# Minibinder mutations against a Streptosporangiales ATP-binding cassette domain-containing protein

Target sequence: MAYLNPEATTPDLDEAAAAVGLQELVERLGGYETGIPPGGGDLSQGERQLITLARAYLSPAPVIVLDEATSHLDPATEARAENALATRSGTLIVIAHRITSAERAHQVLLLDGPVPLLGTHETLQTRSETYADLVGHWHT

Starting binder, 72 residues: SYEEERRKRLEAAVKMALDLAKKRKEKAAAENESEEEAAAAARMFIYIISKDPVLAEYFKLEDGVEVIRLNQ

A model of the two together, with the target as the first chain:
């Protein structure tokens, strides 16, 4: 309650924690109503990011923009959280330098010059050598 | 400056993404009879690949947009 959403029900909190992968951390903290000091106390940067993403999962905002909000997460954890947020009603915009969930995006914008190049994960691989290189490095 | 140009490029990309989402929502509303179907059709996931990830000092984003950054 104090650290996720004071207005959310316990079923909503359980859903958010399961969706972003916070269940073990919530148990370690002693539930949803424990106090977390400013700056996060002993939480790792990745743990703080996951808590922030769970708050976003519970947010009523019609548009969420993630601005490097997953930068301290390993790729599997990042993909899980981004996919969970993508199930919300409305719009999810992810700004990242890693292509973790780009394959599942409706649209991809590549910043490789003064004007963004718009396409999908698939079309950009054939239309942009820069994007194809990013995909190649990601899989190696 | 380099920093100013990078921020302008990212801001333009975010505004383009917001416009895409708005157009998708308008199309979904026009093409679907129920609010549930329109909301499902309007759902959108957009990925912006940028070397310069921080949305420092964006002042002109639309109402209803929540930005999540590191250490927020």
């Amino acid at each position: 309650m104090a650290y996720l959403n004071p207005e959310a029900t316990t079923p909503d909190l359980d859903e958010a924690a399961a969706a972003v992968g916070l269940q073990e951390l919530v148990e370690r903290l002693g539930g949803y109503e424990t106090g977390i000091p400013p700056g996060g106390g002993d939480l790792s940067q990745g743990e703080r990011q996951l808590i922030t993403l769970a708050r976003a999962y519970l947010s009523p905002a019609p548009v969420i923009v993630l601005d490097e909000a997953t930068s301290h997460l390993d790729p599997a954890t990042e993909a899980r959280a981004e996919n969970a947020l993508a199930t919300r009603s409305g719009t999810l915009i992810v700004i990242a330098h890693r292509i973790t969930s780009a394959e599942r995006a409706h649209q991809v914008l590549l910043l490789d010059g003064p004007v963004p190049l718009l396409g999908t994960h698939e079309t950009l691989q054939t239309r942009s050598e820069t994007y194809a290189d990013l995909v190649g490095h990601w899989h190696t | 400056s380099y920093e100013e140009e990078r921020r302008k490029r990212l801001e333009a990309a975010v505004k383009m993404a917001l416009d895409l989402a708005k157009k998708r929502k308008e199309k979904a509303a026009a093409e679907n009879e129920s609010e549930e179907e329109a909301a499902a059709a309007a759902r959108m996931f957009i990925y912006i690949i940028s070397k310069d990830p921080v949305l420092a000092e964006y002042f002109k984003l639309e109402d209803g947009v929540e930005v999540i950054r590191l250490n927020q």

The site was an exposed part of the target's β-sheet. Binder strand 1 (residues 44–50) lay between target segments G90–A96 and H106–L111, making backbone hydrogen bonds to both. Binder strand 2 paired with target V63–D67, while binder helix 1 covered target I93, L109, L111 and L118.

All structures and binding outcomes here came from computation, and none was measured. Each round was compared with the baseline, the best design up to that point.

## Round 1: M44L

Binder M44, at the start of strand 1, rested against target H106 and Q107. With leucine there, predicted affinity fell steeply. L44 kept the backbone bonds to target G90 and L92 and traded Q107 for T91, while binder R24 and F45 lost some packing. The branched side chain may have unsettled its neighbours in this design.

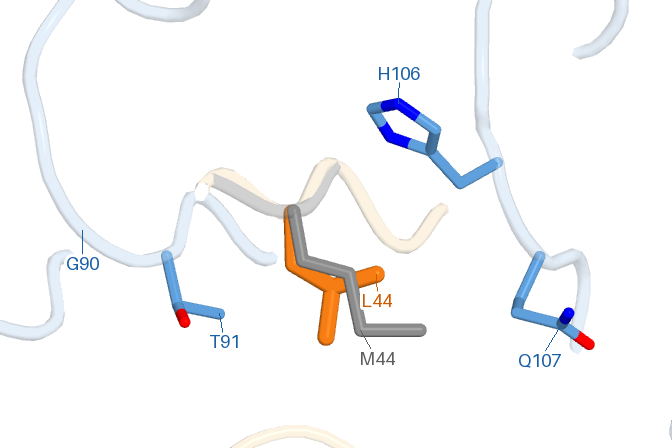
M44L beside target G90, T91, H106 and Q107, with the old side chain gray, the new one orange and target residues blue. In every panel, a dashed line is a polar contact in that particular model; some don't hold up in repeat predictions, and the text doesn't count them.

## Round 2: Y47L

Binder Y47, midway along strand 1, packed against target V94, A96, I99, S101 and A102 and hydrogen-bonded to the backbone of R98 and T100. Leucine was predicted to improve binding, and Y47L entered the baseline. L47 gave up the side-chain hydrogen bonds and sat among target V94, S101, A102 and V108. A compact hydrophobic group probably fitted this pocket more easily than the long phenol.

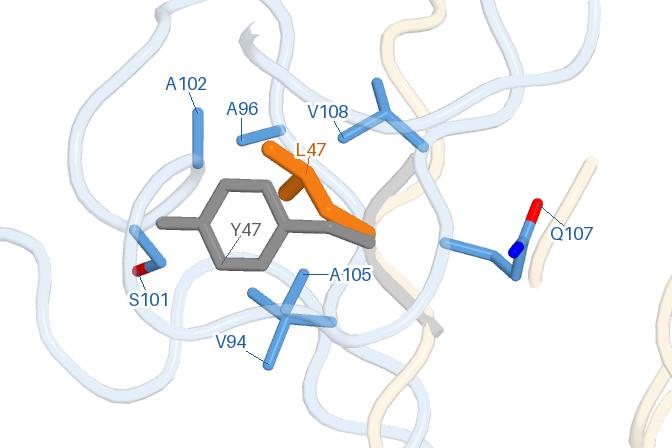
Y47L among target V94, A96, S101, A102 and V108.

## Round 3: I48V

On the strand's opposite face, binder I48 touched target I93, L109 and L111. Valine left predicted affinity about level, and I48 stayed. V48 touched target I95 in place of I93 and kept the rest, suggesting that either β-branched side chain suited this greasy patch.

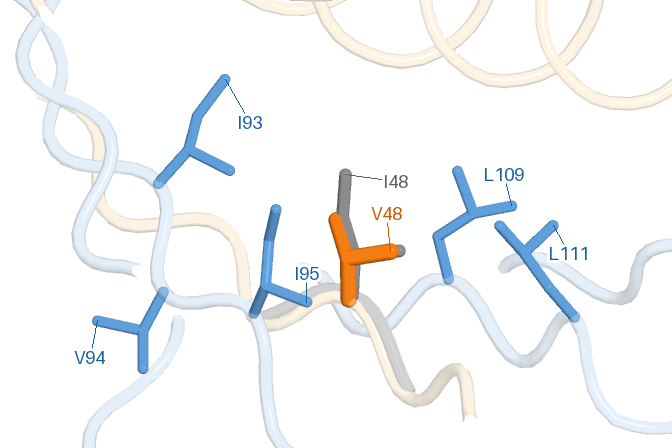
I48V with target I93, I95, L109 and L111.

## Round 4: V65M+I68L

In binder strand 2, V65 touched target V63, and I68 touched target T52, A56 and L66. The pair was predicted to impair binding severely. M65 kept its contact, but L68 now paired with the backbone of target V63 and V65 instead of V65 and D67. Losing two strand-favoring residues may have let the strand slip, though neither mutation was tested alone.

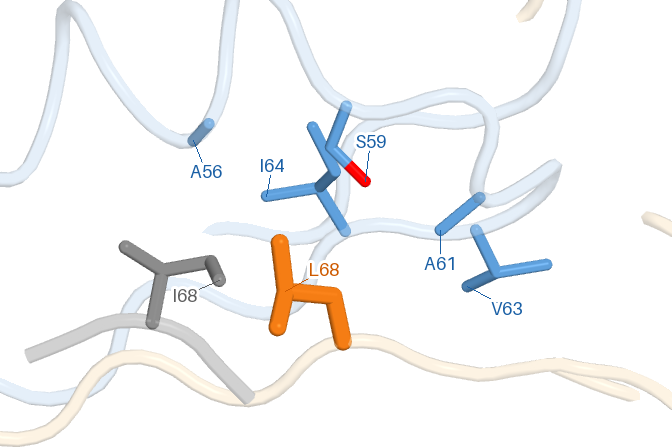
I68L near target A56, V63 and I64, with the old binder superposed on the new pose.

## Round 5: I49T

Binder I49, late in strand 1, nestled among target H97, I99, V108, L110 and Y131. Predicted affinity dropped sharply with threonine, and no reliable complex emerged. Threonine keeps the β-branch but is smaller and polar, so this pocket probably needed hydrophobic bulk.

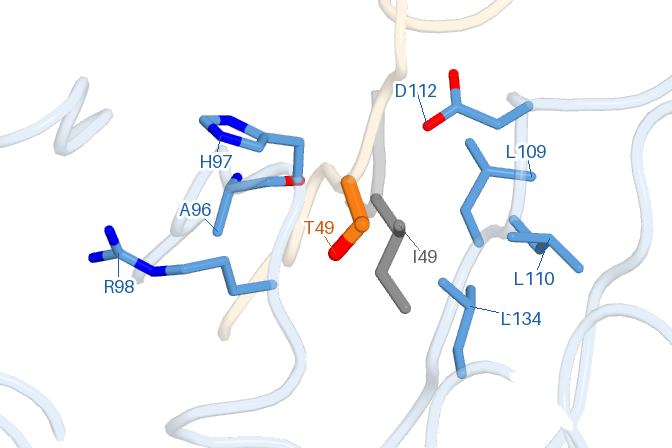
I49T near target H97, R98 and L110, with the variant superposed on the earlier pose.

## Round 6: E66A

Binder E66, in strand 2, hydrogen-bonded to target S59, lay against I64 and paired with the V63 and V65 backbone. Alanine was predicted to impair binding greatly, leaving the binder's placement uncertain. A methyl group cannot bond to the serine and covers less surface, and either loss could have loosened the strand.

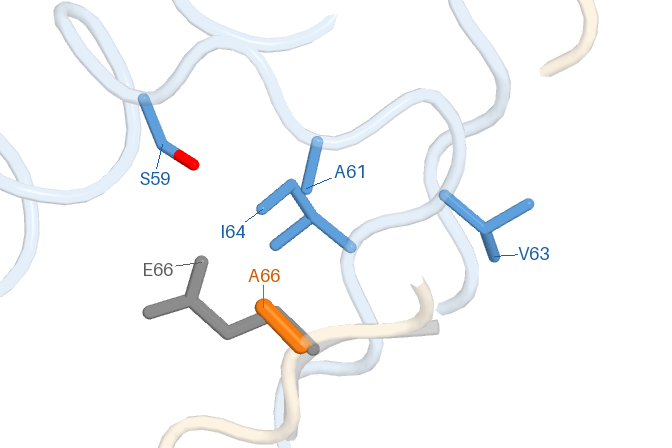
E66A with target S59, A61, V63 and I64.

## Round 7: L47T

Binder L47 occupied the pocket of target V94, S101, A102 and V108. Threonine brought a large fall in predicted affinity and no dependable binding mode. It was probably too short and polar for a space that both leucine and tyrosine had reached into.

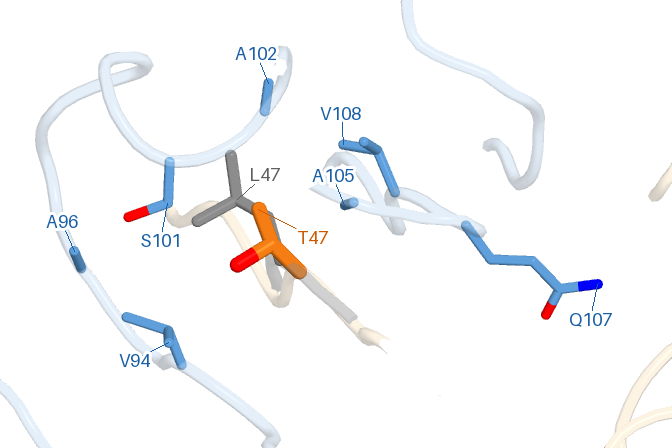
L47T among target V94, S101, A102 and V108.

## Round 8: L55I

Binder L55, in helix 3, leaned on target I95. Isoleucine made little difference to predicted binding and was not kept. It touched the same residue, so the position of the branch seemed unimportant.

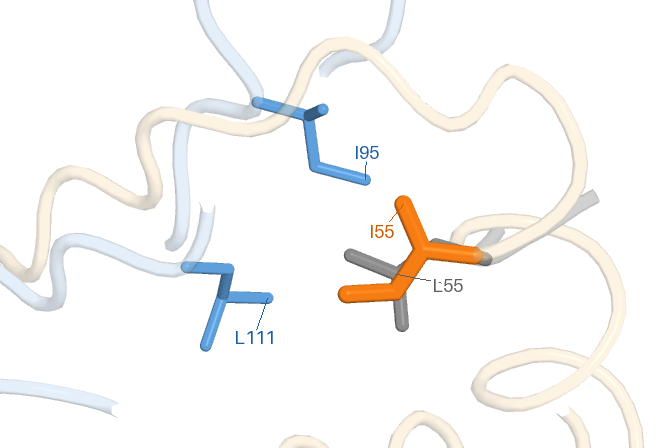
L55I beside target I95 and L111.

## Round 9: L70Y

Binder L70, in the loop after strand 2, touched target Q49. Predicted affinity held roughly steady with tyrosine, and L70 remained. Y70 instead lay against target E68 and made a backbone bond to D67, perhaps an even exchange for a flexible tail.

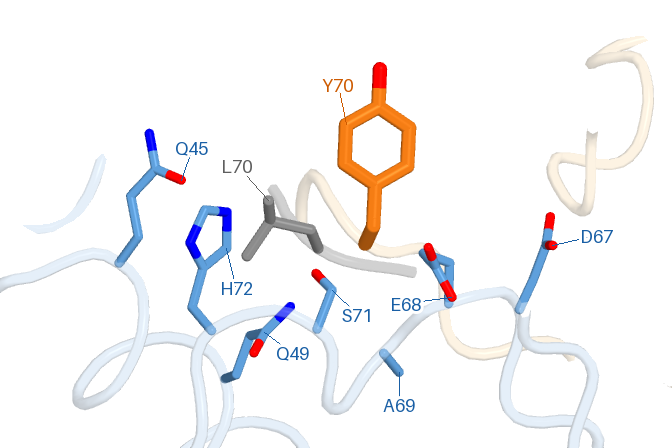
L70Y near target Q49, D67 and E68.

## Round 10: M44L+K51D

Binder M44 touched target Q107, while binder K51, just past strand 1, contacted target D112 and hydrogen-bonded to it through a backbone group. Predicted affinity rose, and both mutations joined Y47L in the baseline.

L44 packed against target T91 and H106, and D51 only grazed target A69 and H97. Binder L70 gained a hydrogen bond to target Q49 and packing on T52 and L53, which may have helped. M44L alone had fared badly in round 1, so its effect apparently depended on Y47L, K51D or both. The contacts did not settle which.

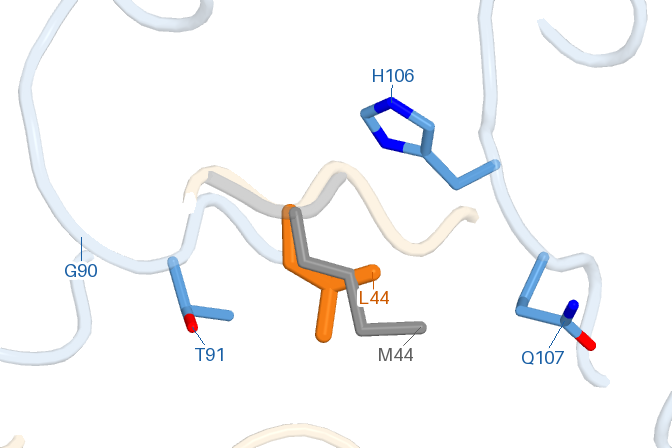
M44L with target G90, T91, H106 and Q107.

## Round 11: L44R

Binder L44 lay against target T91 and H106. Arginine was predicted to impair binding. R44 kept the backbone bonds and H106 but lost T91, and binder I46 and I49 each lost a hydrophobic contact. A long, charged side chain seemingly packed less well here.

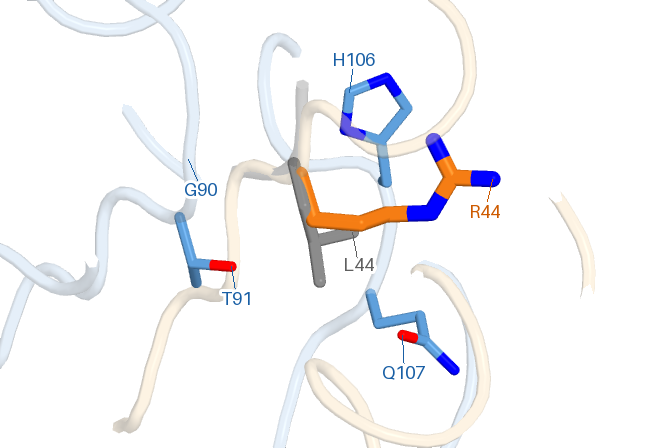
L44R beside target T91, H106 and Q107.

## Round 12: F45I+I46Y

In strand 1, binder F45 covered target L92, V94, R104 and A105, and binder I46 touched target I93. Together the mutations lowered predicted affinity drastically. Backbone pairing survived, but I45 packed only on target A86 and A105, while Y46 added Q107. Lost coverage at 45 or crowding at 46 could have been responsible.

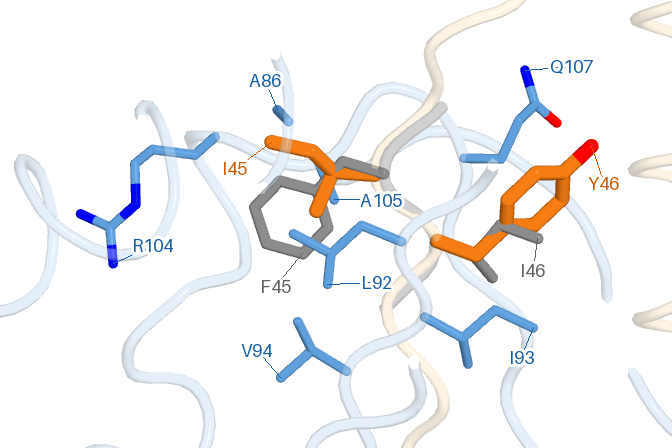
F45I+I46Y among target A86, L92, I93, V94, A105 and Q107.

## Round 13: L44G+A56L

Binder L44 touched target T91 and H106, and binder A56, in helix 3, touched target D67. Predicted affinity fell. L56 still met D67, whereas G44 retained only its backbone bonds. Glycine's missing side chain and flexibility were plausible causes, although this round could not separate the two mutations.

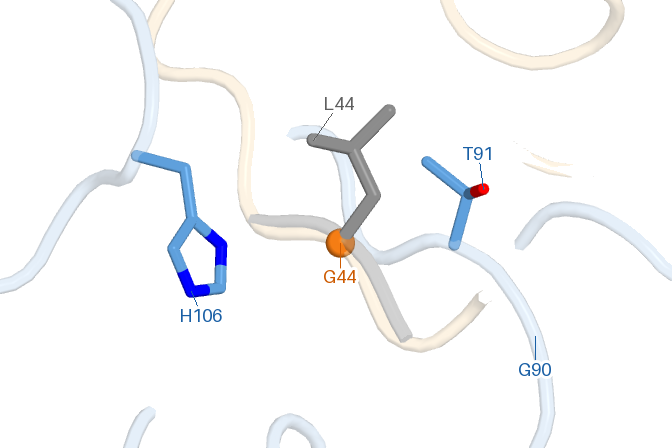
L44G near target G90, T91 and H106.

## Round 14: F45T

The ring of binder F45 spanned target L92, V94, R104 and A105. Threonine left predicted binding essentially unchanged and was not adopted. T45 kept L92, A105 and the backbone bonds to H106 and Q107. The ring thus appeared dispensable, which shifted suspicion for round 12 toward I46Y without proving it.

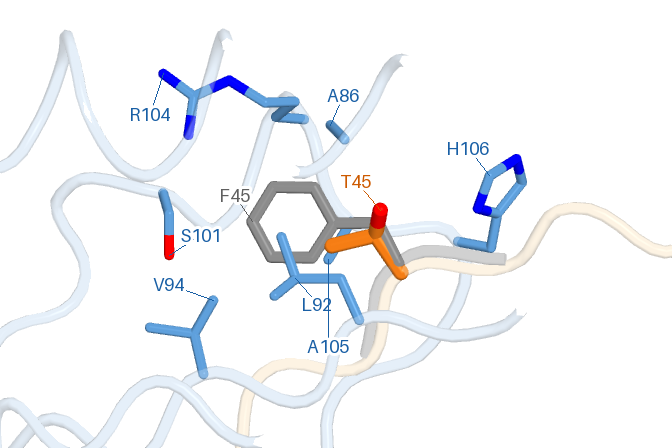
F45T with target L92, V94, R104, A105 and H106.

## Round 15: R24Q

Binder R24, in helix 1, rested on target H106. With glutamine, predicted affinity scarcely moved, and the baseline stood. Q24 made no lasting target contact, implying that this peripheral interaction contributed little.

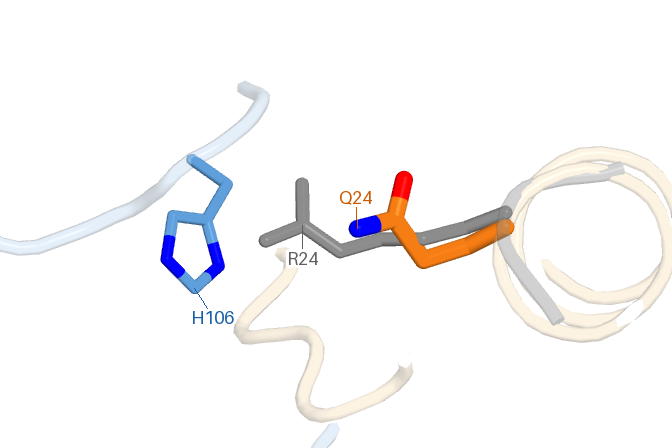
R24Q beside target H106.

## Round 16: L47M+E66I

Binder L47 filled the pocket by target V94 and V108, and binder E66 bonded to target S59. The combination was predicted to impair binding heavily, and no trustworthy complex formed. Like alanine in round 6, isoleucine cannot make the serine bond. That might have sufficed, leaving methionine's own effect unknown.

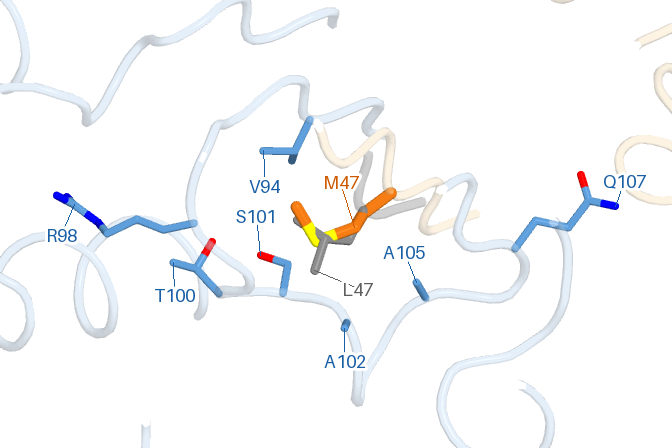
L47M near target V94, R98, T100, S101 and A102.

## Round 17: L20F+F45R

Binder L20, in helix 1, touched target Q107 and L118, while binder F45 covered target L92, V94, R104 and A105. Predicted affinity stayed about the same, and neither mutation was kept. F20 retained both partners. R45 formed a salt bridge with target E82 and a hydrogen bond to N83, but approached the like-charged R104, and binder I49 lost a backbone bond to target L111. Gains and losses may have cancelled.

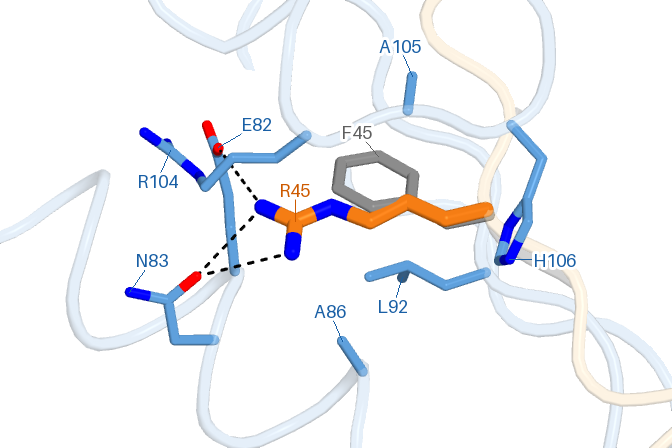
F45R among target E82, N83, A86 and R104.

## Round 18: A56L

Binder A56 sat against target D67. Leucine had no appreciable effect on predicted binding, so alanine stayed. L56 additionally reached target I95, apparently to little benefit. This pointed to L44G as the cause of the fall in round 13.

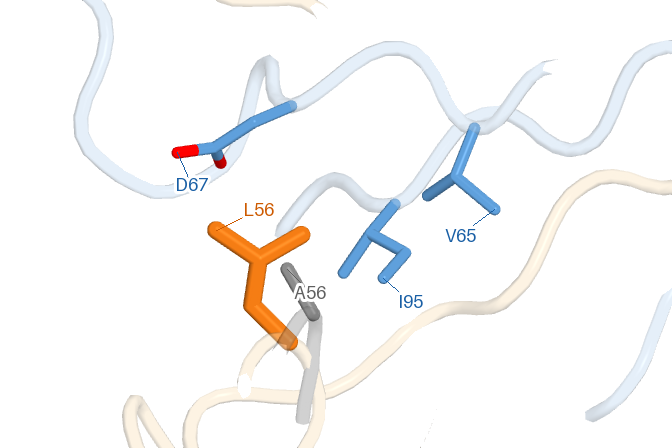
A56L with target V65, D67 and I95.

## Round 19: L47G+I68T

Binder L47 packed into the pocket by target V94 and V108, and binder I68 against target A56 and L66. Predicted affinity plunged, with no credible placement for the binder. Each strand lost a hydrophobic anchor, and round 7 suggested that shrinking residue 47 could have been enough by itself.

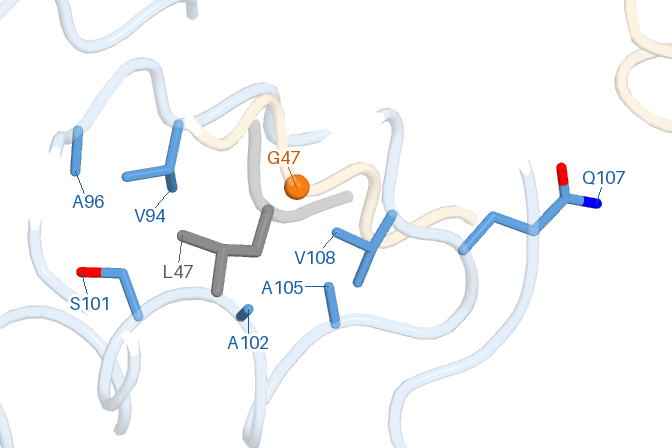
L47G among target V94, S101, A102 and V108.

## The final design

The best design came from round 10 and carried M44L+Y47L+K51D. Its predicted affinity was far above that of the starting binder, and its interface was modelled with confidence.

Final sequence: SYEEERRKRLEAAVKMALDLAKKRKEKAAAENESEEEAAAAARLFILIISDDPVLAEYFKLEDGVEVIRLNQ

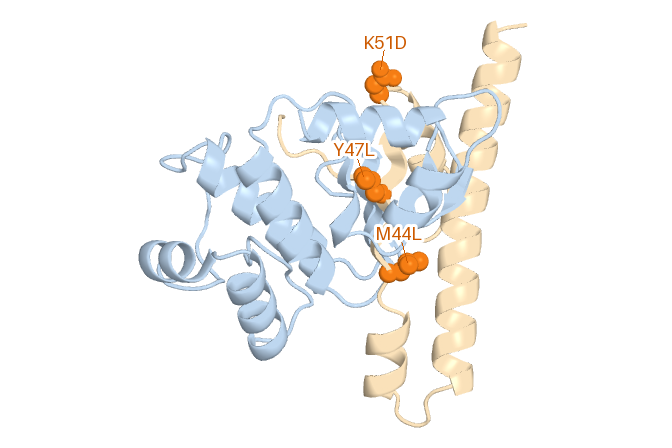
The whole final complex, with the target pale blue, the binder pale orange and side chains that differ from the start as orange spheres.

## What the predictions favored

The predictions favored a binder that completed the target's sheet, with one strand bonded between target G90–A96 and H106–L111 and another along V63–D67. Hydrophobic side chains anchored the first: leucine at binder 47 against target V94 and V108, isoleucine at 49 against target I99, L110 and Y131, and isoleucine or valine at 48 over target L109 and L111. Leucine at 44 did better than arginine or, apparently, glycine, but its gain over methionine appeared only alongside Y47L and K51D.

On the second strand, the predictions favored glutamate at binder 66, within reach of target S59. Keeping binder I46, V65 and I68 also looked prudent, although they were changed only in pairs of mutations. Binder positions 20, 24, 45, 55, 56 and 70 tolerated substitution, with F45I untested on its own. The changes to avoid were small or polar residues in the pockets at 47 and 49, loss of the side-chain hydrogen bond at 66, and anything that shifted the strand pairing.